# Side-chain edits in a minibinder against an archaeal AsnC/Lrp ligand-binding domain

The starting design was an 86-residue minibinder, modelled with its first two helices lying against the target, an archaeal transcription regulator AsnC/Lrp ligand binding domain-containing protein.

Target sequence: MEEMGTIRGYTIREGGVGLTALIRIKVSPGAEIGTFAGEVTGWEGVEILYEVSGEADLIALVHVDDTMALRALLDRMWMAAPTEIASTTTELVLEQY

Starting design: SEEERERERERERERARRAFEYFDRYIDYVADRLRRGNPDYRELKRELRELLEHAREIYERYGGLDPEVAAIGEAALNRAEEVLAQ

A model of the two together, with the target as the first chain:
Amino acid sequence: MEEMGTIRGYTIREGGVGLTALIRIKVSPGAEIGTFAGEVTGWEGVEILYEVSGEADLIALVHVDDTMALRALLDRMWMAAPTEIASTTTELVLEQY
Amino acid sequence: SEEERERERERERERARRAFEYFDRYIDYVADRLRRGNPDYRELKRELRELLEHAREIYERYGGLDPEVAAIGEAALNRAEEVLAQ
């Protein structure tokens, strides 16, 4: 790593470096998720929340500063909807084309 | 049946404990960022304030389950208030 670039996690910084992740959320059977979805889309770091078909019910595309911020965002989701969320699975985005 | 009711009460206790664990970790995160002098501290406090409202709802819903659950919840709510007061 170089000059400022000696560092720190992983990538170089252009307009800020951080993590991009997809958070796949499975919703409990019968749960109402509209209130949660409305709140989440207003949170810092959440670019968009998709309702999808398949294994997961929702997918959030998020941008956070580091792994601690990612964990905090997950904790916030669970705390905002503790009866509605059945599980989450998080995938870090390594590259976007 | 009484067996069914007992299982549901234990599930509720477990859910309450888990919710307050998530909240405690979130409070730790906010407190750490405030201690470091993060320039976004106003946004962090706003976010914690919003989540505290959810935590209060959970406390109202589950805090009557038993004294230990009530104590865990009360401690978490008090700690969030302390962090927000800084």

From binder helix 1, Y22, F23, R25, Y26 and Y29 lined the target's helical stretch from M68 to M79, while R15 and R33 reached the target's loop residues T83 and D65. From helix 2, E47 and E50 paired with the target's R76, H54 hydrogen-bonded to its E39, and L51 and I58 flanked its M79.

All structures and changes in binding described here were computed, and none was checked by experiment. Each step edited the best design so far, called the parent, and was compared with it.

## 1. R25→Y

Predicted binding strength for the R25→Y variant was far lower than for the parent. On binder helix 1, R25 had lain against the target's D75 and formed a salt bridge with it, despite the like-charged target R71 nearby. The variant could not be placed reliably on the target. Tyrosine carries no positive charge, so the ion pair was probably worth more than any relief from repulsion.

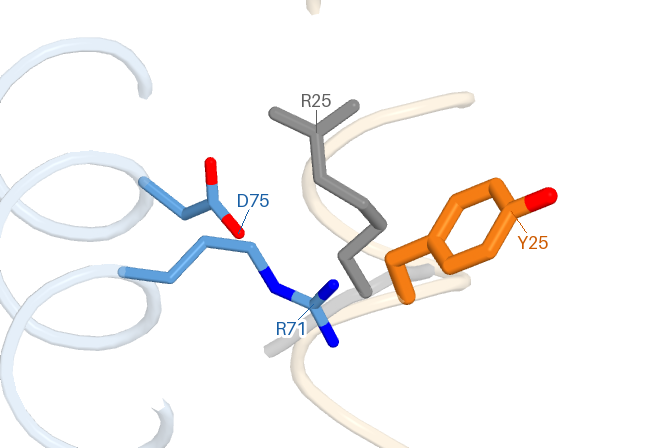
R25→Y overlaid on the parent's pose, with the old side chain in gray, the new one in orange and target residues R71 and D75 in blue. These views use one predicted model apiece and draw its polar contacts as dashes; a bond that most other predictions lack is treated as absent in the text.

## 2. Y26→E and R61→Y

As a result of Y26→E and R61→Y, predicted affinity fell sharply. The binder's Y26 had rested on target A72 and R76, whereas R61, on helix 2, only grazed target T83. No dependable binding mode emerged. Exchanging a well-seated ring for a carboxylate seemed the likelier cause, although the edits were not tested separately.

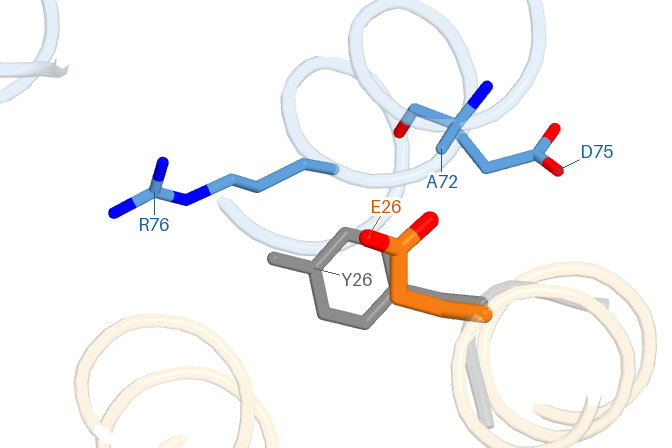
Y26→E superimposed on the parent's pose, with target A72, D75 and R76.

## 3. Y26→W

The Y26→W mutant looked, in the model, like a large step backward. Tyrosine's contacts with target A72 and R76 gave way to an uncertain placement of the whole binder. Since tryptophan is also aromatic, this position appeared to depend on the particular size and shape of tyrosine, or on its hydroxyl.

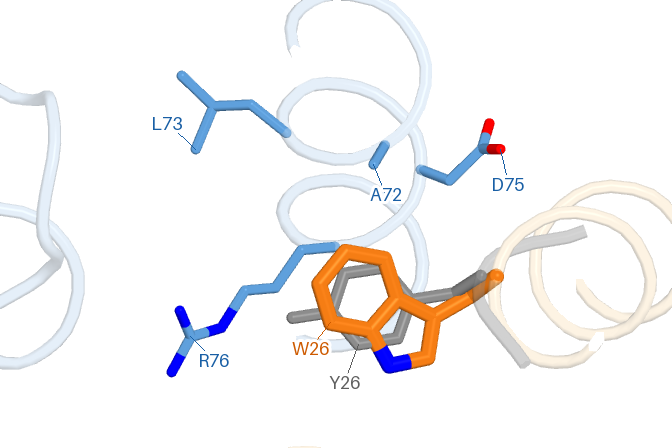
Y26→W with target A72, L73, D75 and R76.

## 4. Y22→W

With Y22→W, engagement with the target was expected to be severely impaired. The binder's Y22 had lain across target D75 and W78, and with tryptophan there the complex could not be modelled with confidence. The larger indole may have found too little room between the two helices.

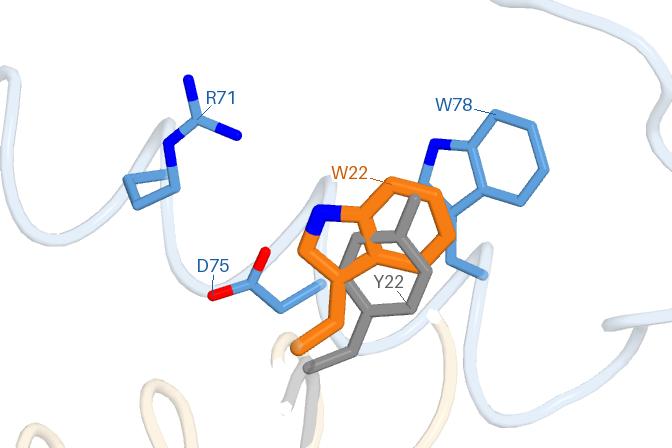
Y22→W with target R71, D75 and W78.

## 5. R15→I

Computed binding strength for the R15→I variant was higher than for the parent. Arginine at this position on helix 1 had touched target T83; isoleucine kept that contact and added the neighbouring P82. A compact, branched hydrocarbon plausibly suited the proline ring and threonine methyl group of this loop better than a flexible, charged chain. The edit was carried forward.

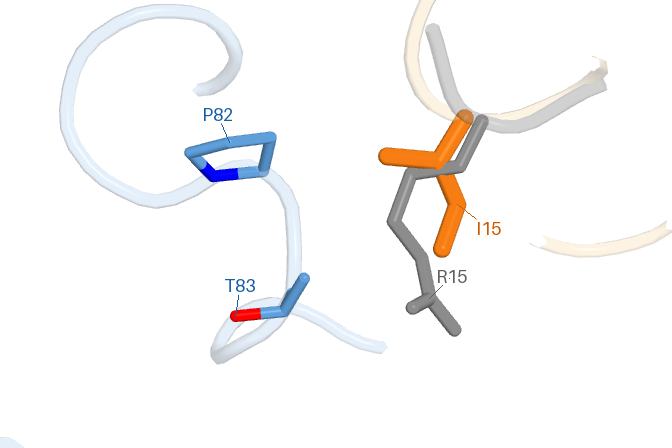
R15→I with target P82 and T83.

## 6. Y22→L and R25→W

Following Y22→L and R25→W, modelled affinity dropped steeply. In the parent, Y22 met target D75 and W78, and R25 paired with D75; the variant had no well-defined position on the target. Removing the salt bridge could have been enough, as step 1 suggested, so little could be concluded about leucine at position 22.

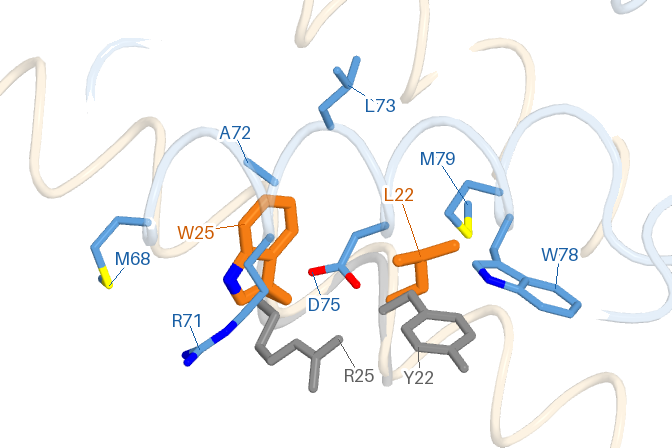
Y22→L and R25→W overlaid on the parent's pose, with target residues including R71, D75, W78 and M79.

## 7. E50→L

The E50→L mutant was predicted to be a major setback. On binder helix 2, E50 had formed a salt bridge with target R76, which leucine merely brushed. The binder's neighbouring E47 evidently could not make up the difference, suggesting that position 50 needed a charged partner for the guanidinium group.

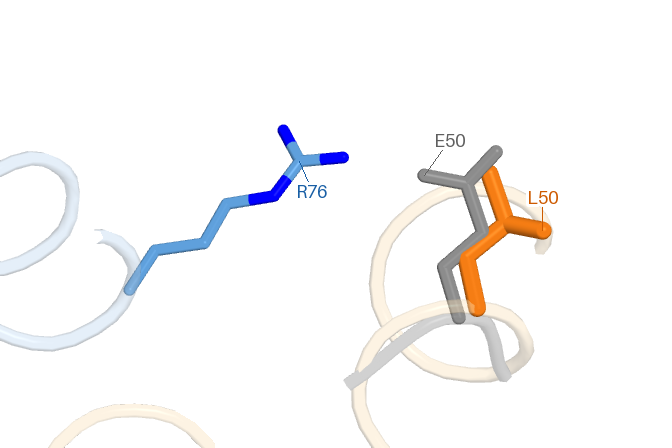
E50→L with target R76.

## 8. Y22→E and R25→I

Once the binder took on Y22→E and R25→I, its predicted engagement was greatly weakened. The pair removed both the ring that met target D75 and W78 and the arginine that paired with D75, and no trustworthy arrangement was found. An acid introduced near D75 as its counter-charge was withdrawn may have caused repulsion, though neither edit was isolated.

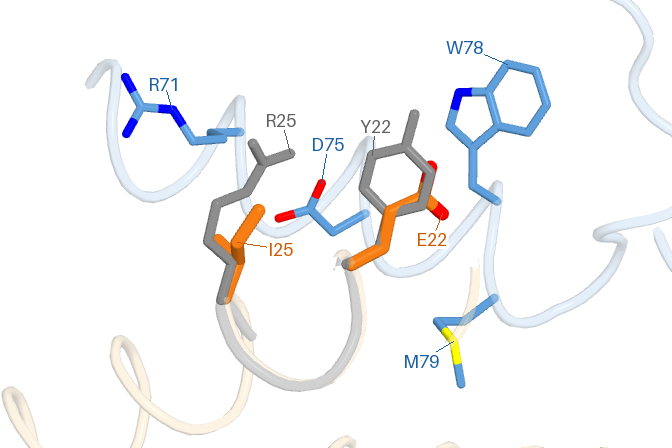
Y22→E and R25→I superimposed on the parent's pose, with target R71, D75, W78 and M79.

## 9. R18→K and R25→T

Binding of the variant carrying R18→K and R25→T was computed to be much weaker than that of the parent, and its placement was unresolved. The binder's R18 had only skimmed target W78 and P82, and lysine conserved its charge. Suspicion therefore fell mainly on position 25, where a short, neutral threonine could not reproduce the salt bridge to target D75.

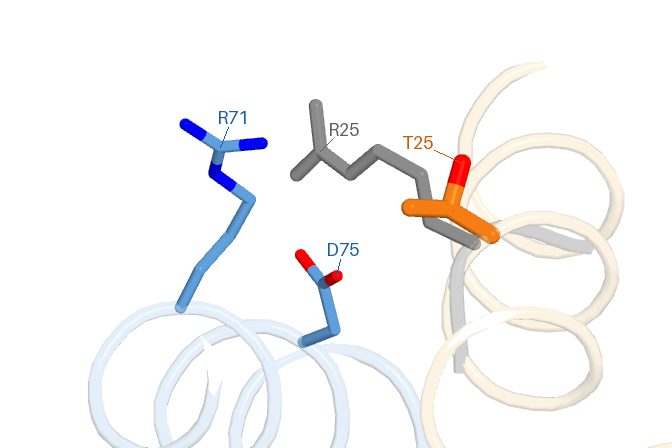
R25→T overlaid on the parent's pose, with target R71 and D75.

## 10. L34→I

After L34→I, predicted affinity held at about the parent's level. Neither leucine nor isoleucine at this position on helix 1 made persistent contact with the target, so the exchange of similar hydrophobic side chains presumably left the interface undisturbed. The edit was not retained.

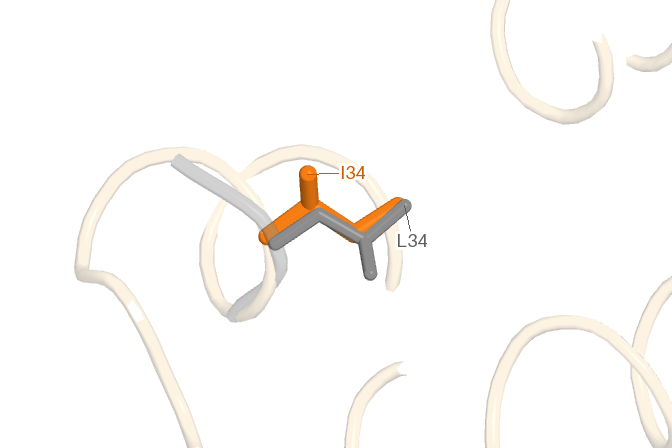
L34→I, with no target residue close enough to be drawn.

## 11. H54→Y

In the prediction, the H54→Y mutant fared far worse than the parent. On helix 2, H54 had hydrogen-bonded to target E39 and rested against target A80. Tyrosine preserved both interactions and also leaned on E39, so the contacts did not explain the loss.

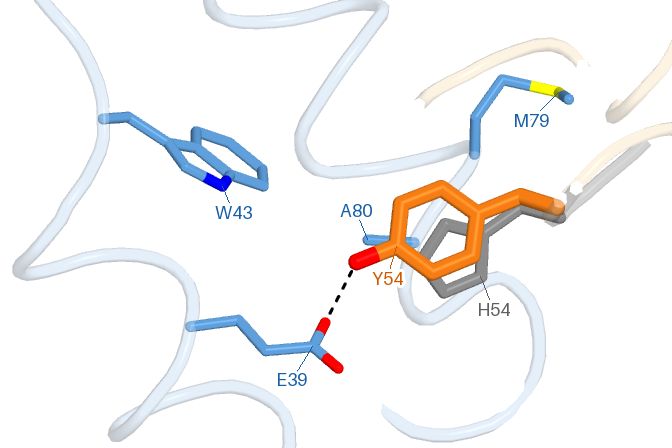
H54→Y with target E39, W43, M79 and A80.

## 12. H54→I

With H54→I, the binder's hold on the target was expected to be badly compromised. Isoleucine cannot supply histidine's hydrogen bond to target E39, and the variant's position remained uncertain. Taken with step 11, this suggested that the site beside target E39 and A80 favored histidine's combination of a small ring and polarity, since hydrogen bonding alone had not sufficed.

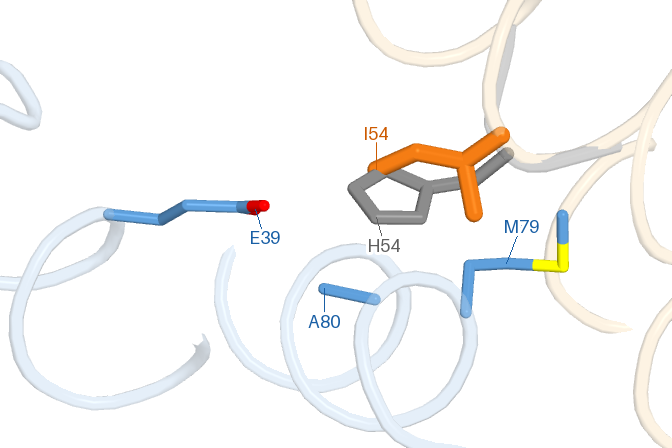
H54→I superimposed on the parent's pose, with target E39, M79 and A80.

## 13. Y22→M and R25→K

Modelled binding strength with Y22→M and R25→K lay far below that of the parent, and no reliable complex was obtained. Lysine kept a positive charge for target D75, but may have lacked the reach and paired hydrogen bonds of arginine. Methionine might equally have fitted poorly where tyrosine had met target D75 and W78; the two explanations could not be separated.

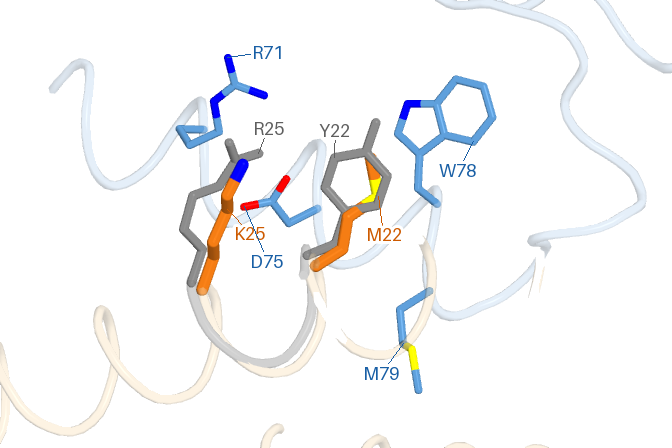
Y22→M and R25→K with target R71, D75, W78 and M79.

## 14. E47→N

E47→N left computed affinity essentially unchanged. The binder's E47 had lain along target R76 and formed a salt bridge with it. Asparagine stayed against R76 and substituted a hydrogen bond, which was apparently adequate while the binder's E50 still supplied a negative charge. The parent was kept, with its glutamate.

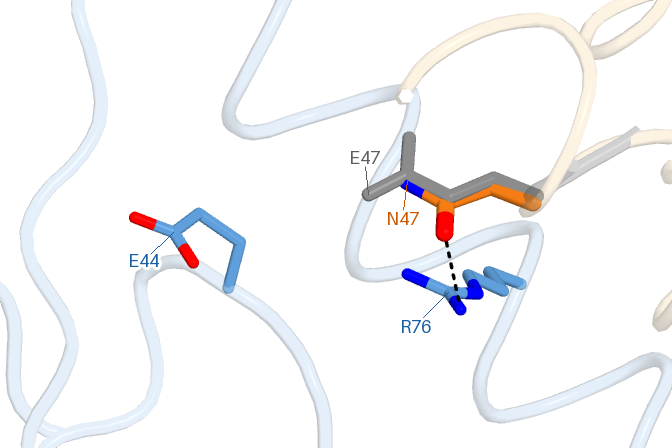
E47→N with target E44 and R76.

## 15. A19→L and A55→G

The double mutant A19→L and A55→G looked like a substantial loss in the calculation, with no settled binding mode. Both alanines, one on each binder helix, had lightly touched target M79. Leucine may have crowded that methionine, while glycine may have destabilized helix 2, and either could have accounted for the result.

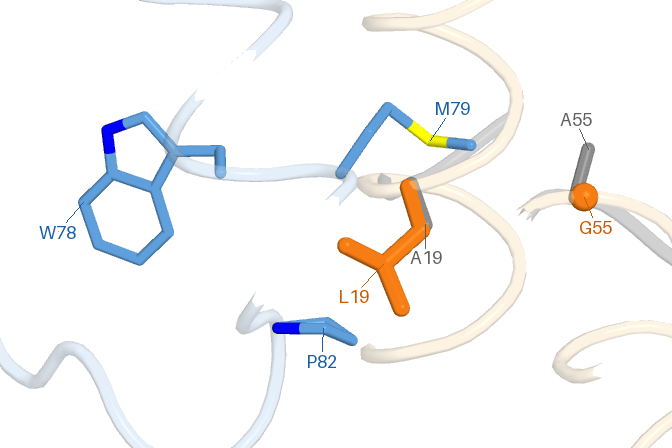
A19→L and A55→G overlaid on the parent's pose, with target W78, M79 and P82.

## 16. E43→R

When the binder took on E43→R, its predicted engagement was enhanced. E43, on helix 2, had sat close to the like-charged E44 in a target loop, and arginine now lay against that residue. No salt bridge was seen, so the gain probably came from relieved repulsion and the added contact. The edit joined R15→I in the parent.

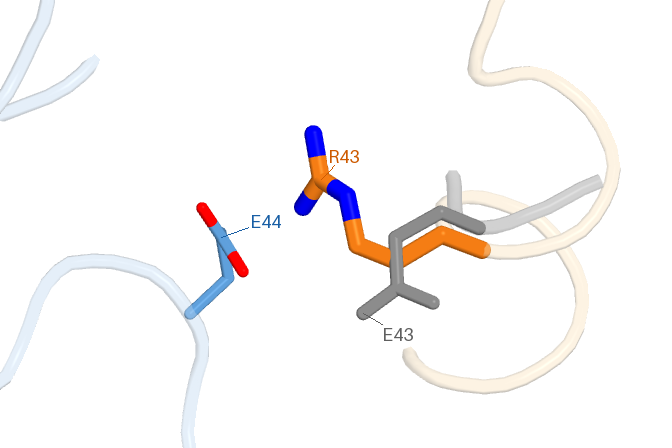
Binder edit E43→R with target E44.

## 17. Y22→A and I58→V

Predicted binding strength for the variant with Y22→A and I58→V exceeded that of the parent. Alanine kept tyrosine's contact with target D75 but gave up W78, while valine, on helix 2, retained isoleucine's contacts with target M79 and P82. Elsewhere, the binder's R18 settled against W78, and its A19 and H54 against M79.

Smaller side chains may have let the helices seat more closely, consistent with the poor result for tryptophan at position 22. Neither edit could be credited alone, and both were carried forward.

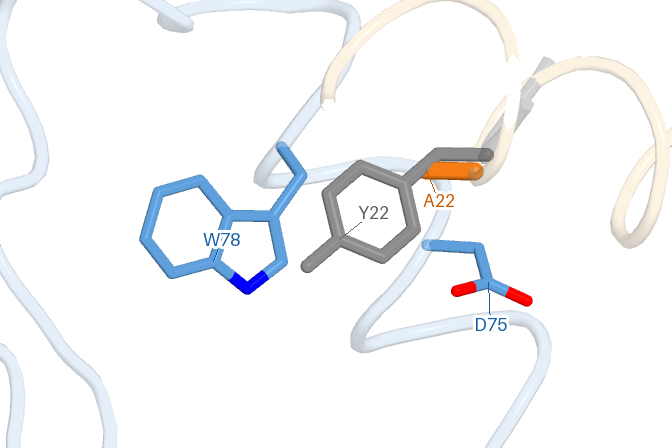
Y22→A with target D75 and W78.

## 18. F23→V and Y26→H

As a result of F23→V and Y26→H, expected affinity decreased greatly. Valine lost the contact that F23 had made with target M79, and histidine only grazed target A72, whereas Y26 had covered both A72 and R76. The binder's I15, A19 and F20 also lost contact with target T83, P82 and M79, respectively. Shrinking both aromatic side chains seemed to loosen helix 1 more widely, though the share of each was unknown. The parent was kept.

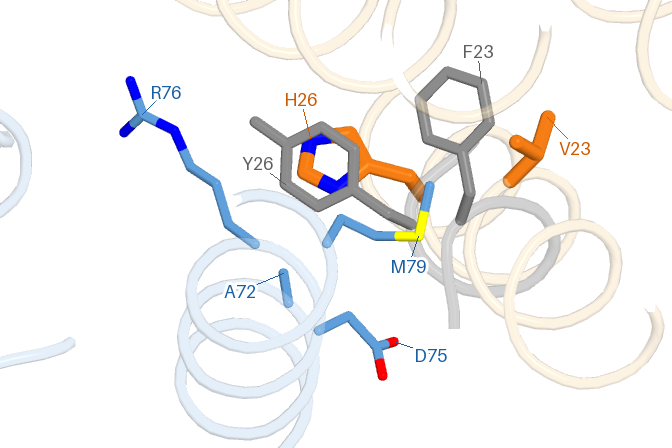
F23→V and Y26→H with target A72, D75, R76 and M79.

## The resulting design and the target's preferences

The best design was that of step 17, combining R15→I, Y22→A, E43→R and I58→V. Its interface was modelled with confidence, and it was predicted to bind far more strongly than the starting design.

Final design: SEEEREREREREREIARRAFEAFDRYIDYVADRLRRGNPDYRRLKRELRELLEHAREVYERYGGLDPEVAAIGEAALNRAEEVLAQ

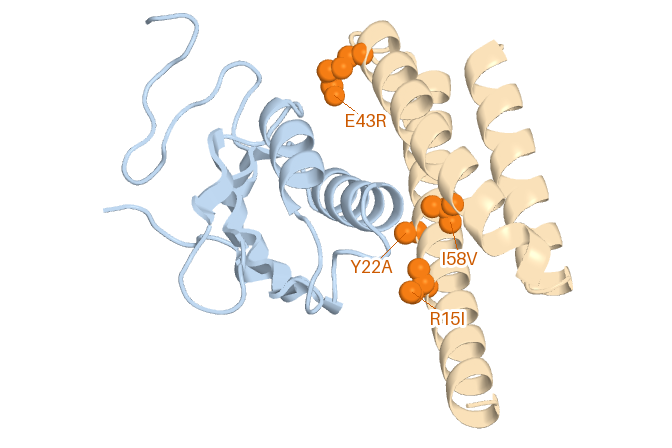
The final complex, with the target in pale blue, the binder in pale orange and the side chains that differ from the start as orange spheres.

The predictions favored a hydrophobic centre around target M79, formed by binder A19, F20, F23, L51, A55 and V58, with I15 covering the target's P82–T83 loop. Binder Y26 lay on target A72 and R76, and the untested Y29 continued along target M68, A69 and A72. Small side chains at binder positions 22 and 58 were favored as a pair.

Among polar positions, the predictions favored binder R25 opposite target D75, E50 opposite target R76, and H54 beside target E39 and A80. Binder position 47 accepted glutamate or asparagine, and position 43 did better with arginine than with an acid facing target E44. The changes to avoid, on this computed evidence, were tryptophan at position 22, loss of the charge at position 50, and replacement of R25, Y26 or H54, since every variant that altered one of those residues was predicted to bind far more weakly.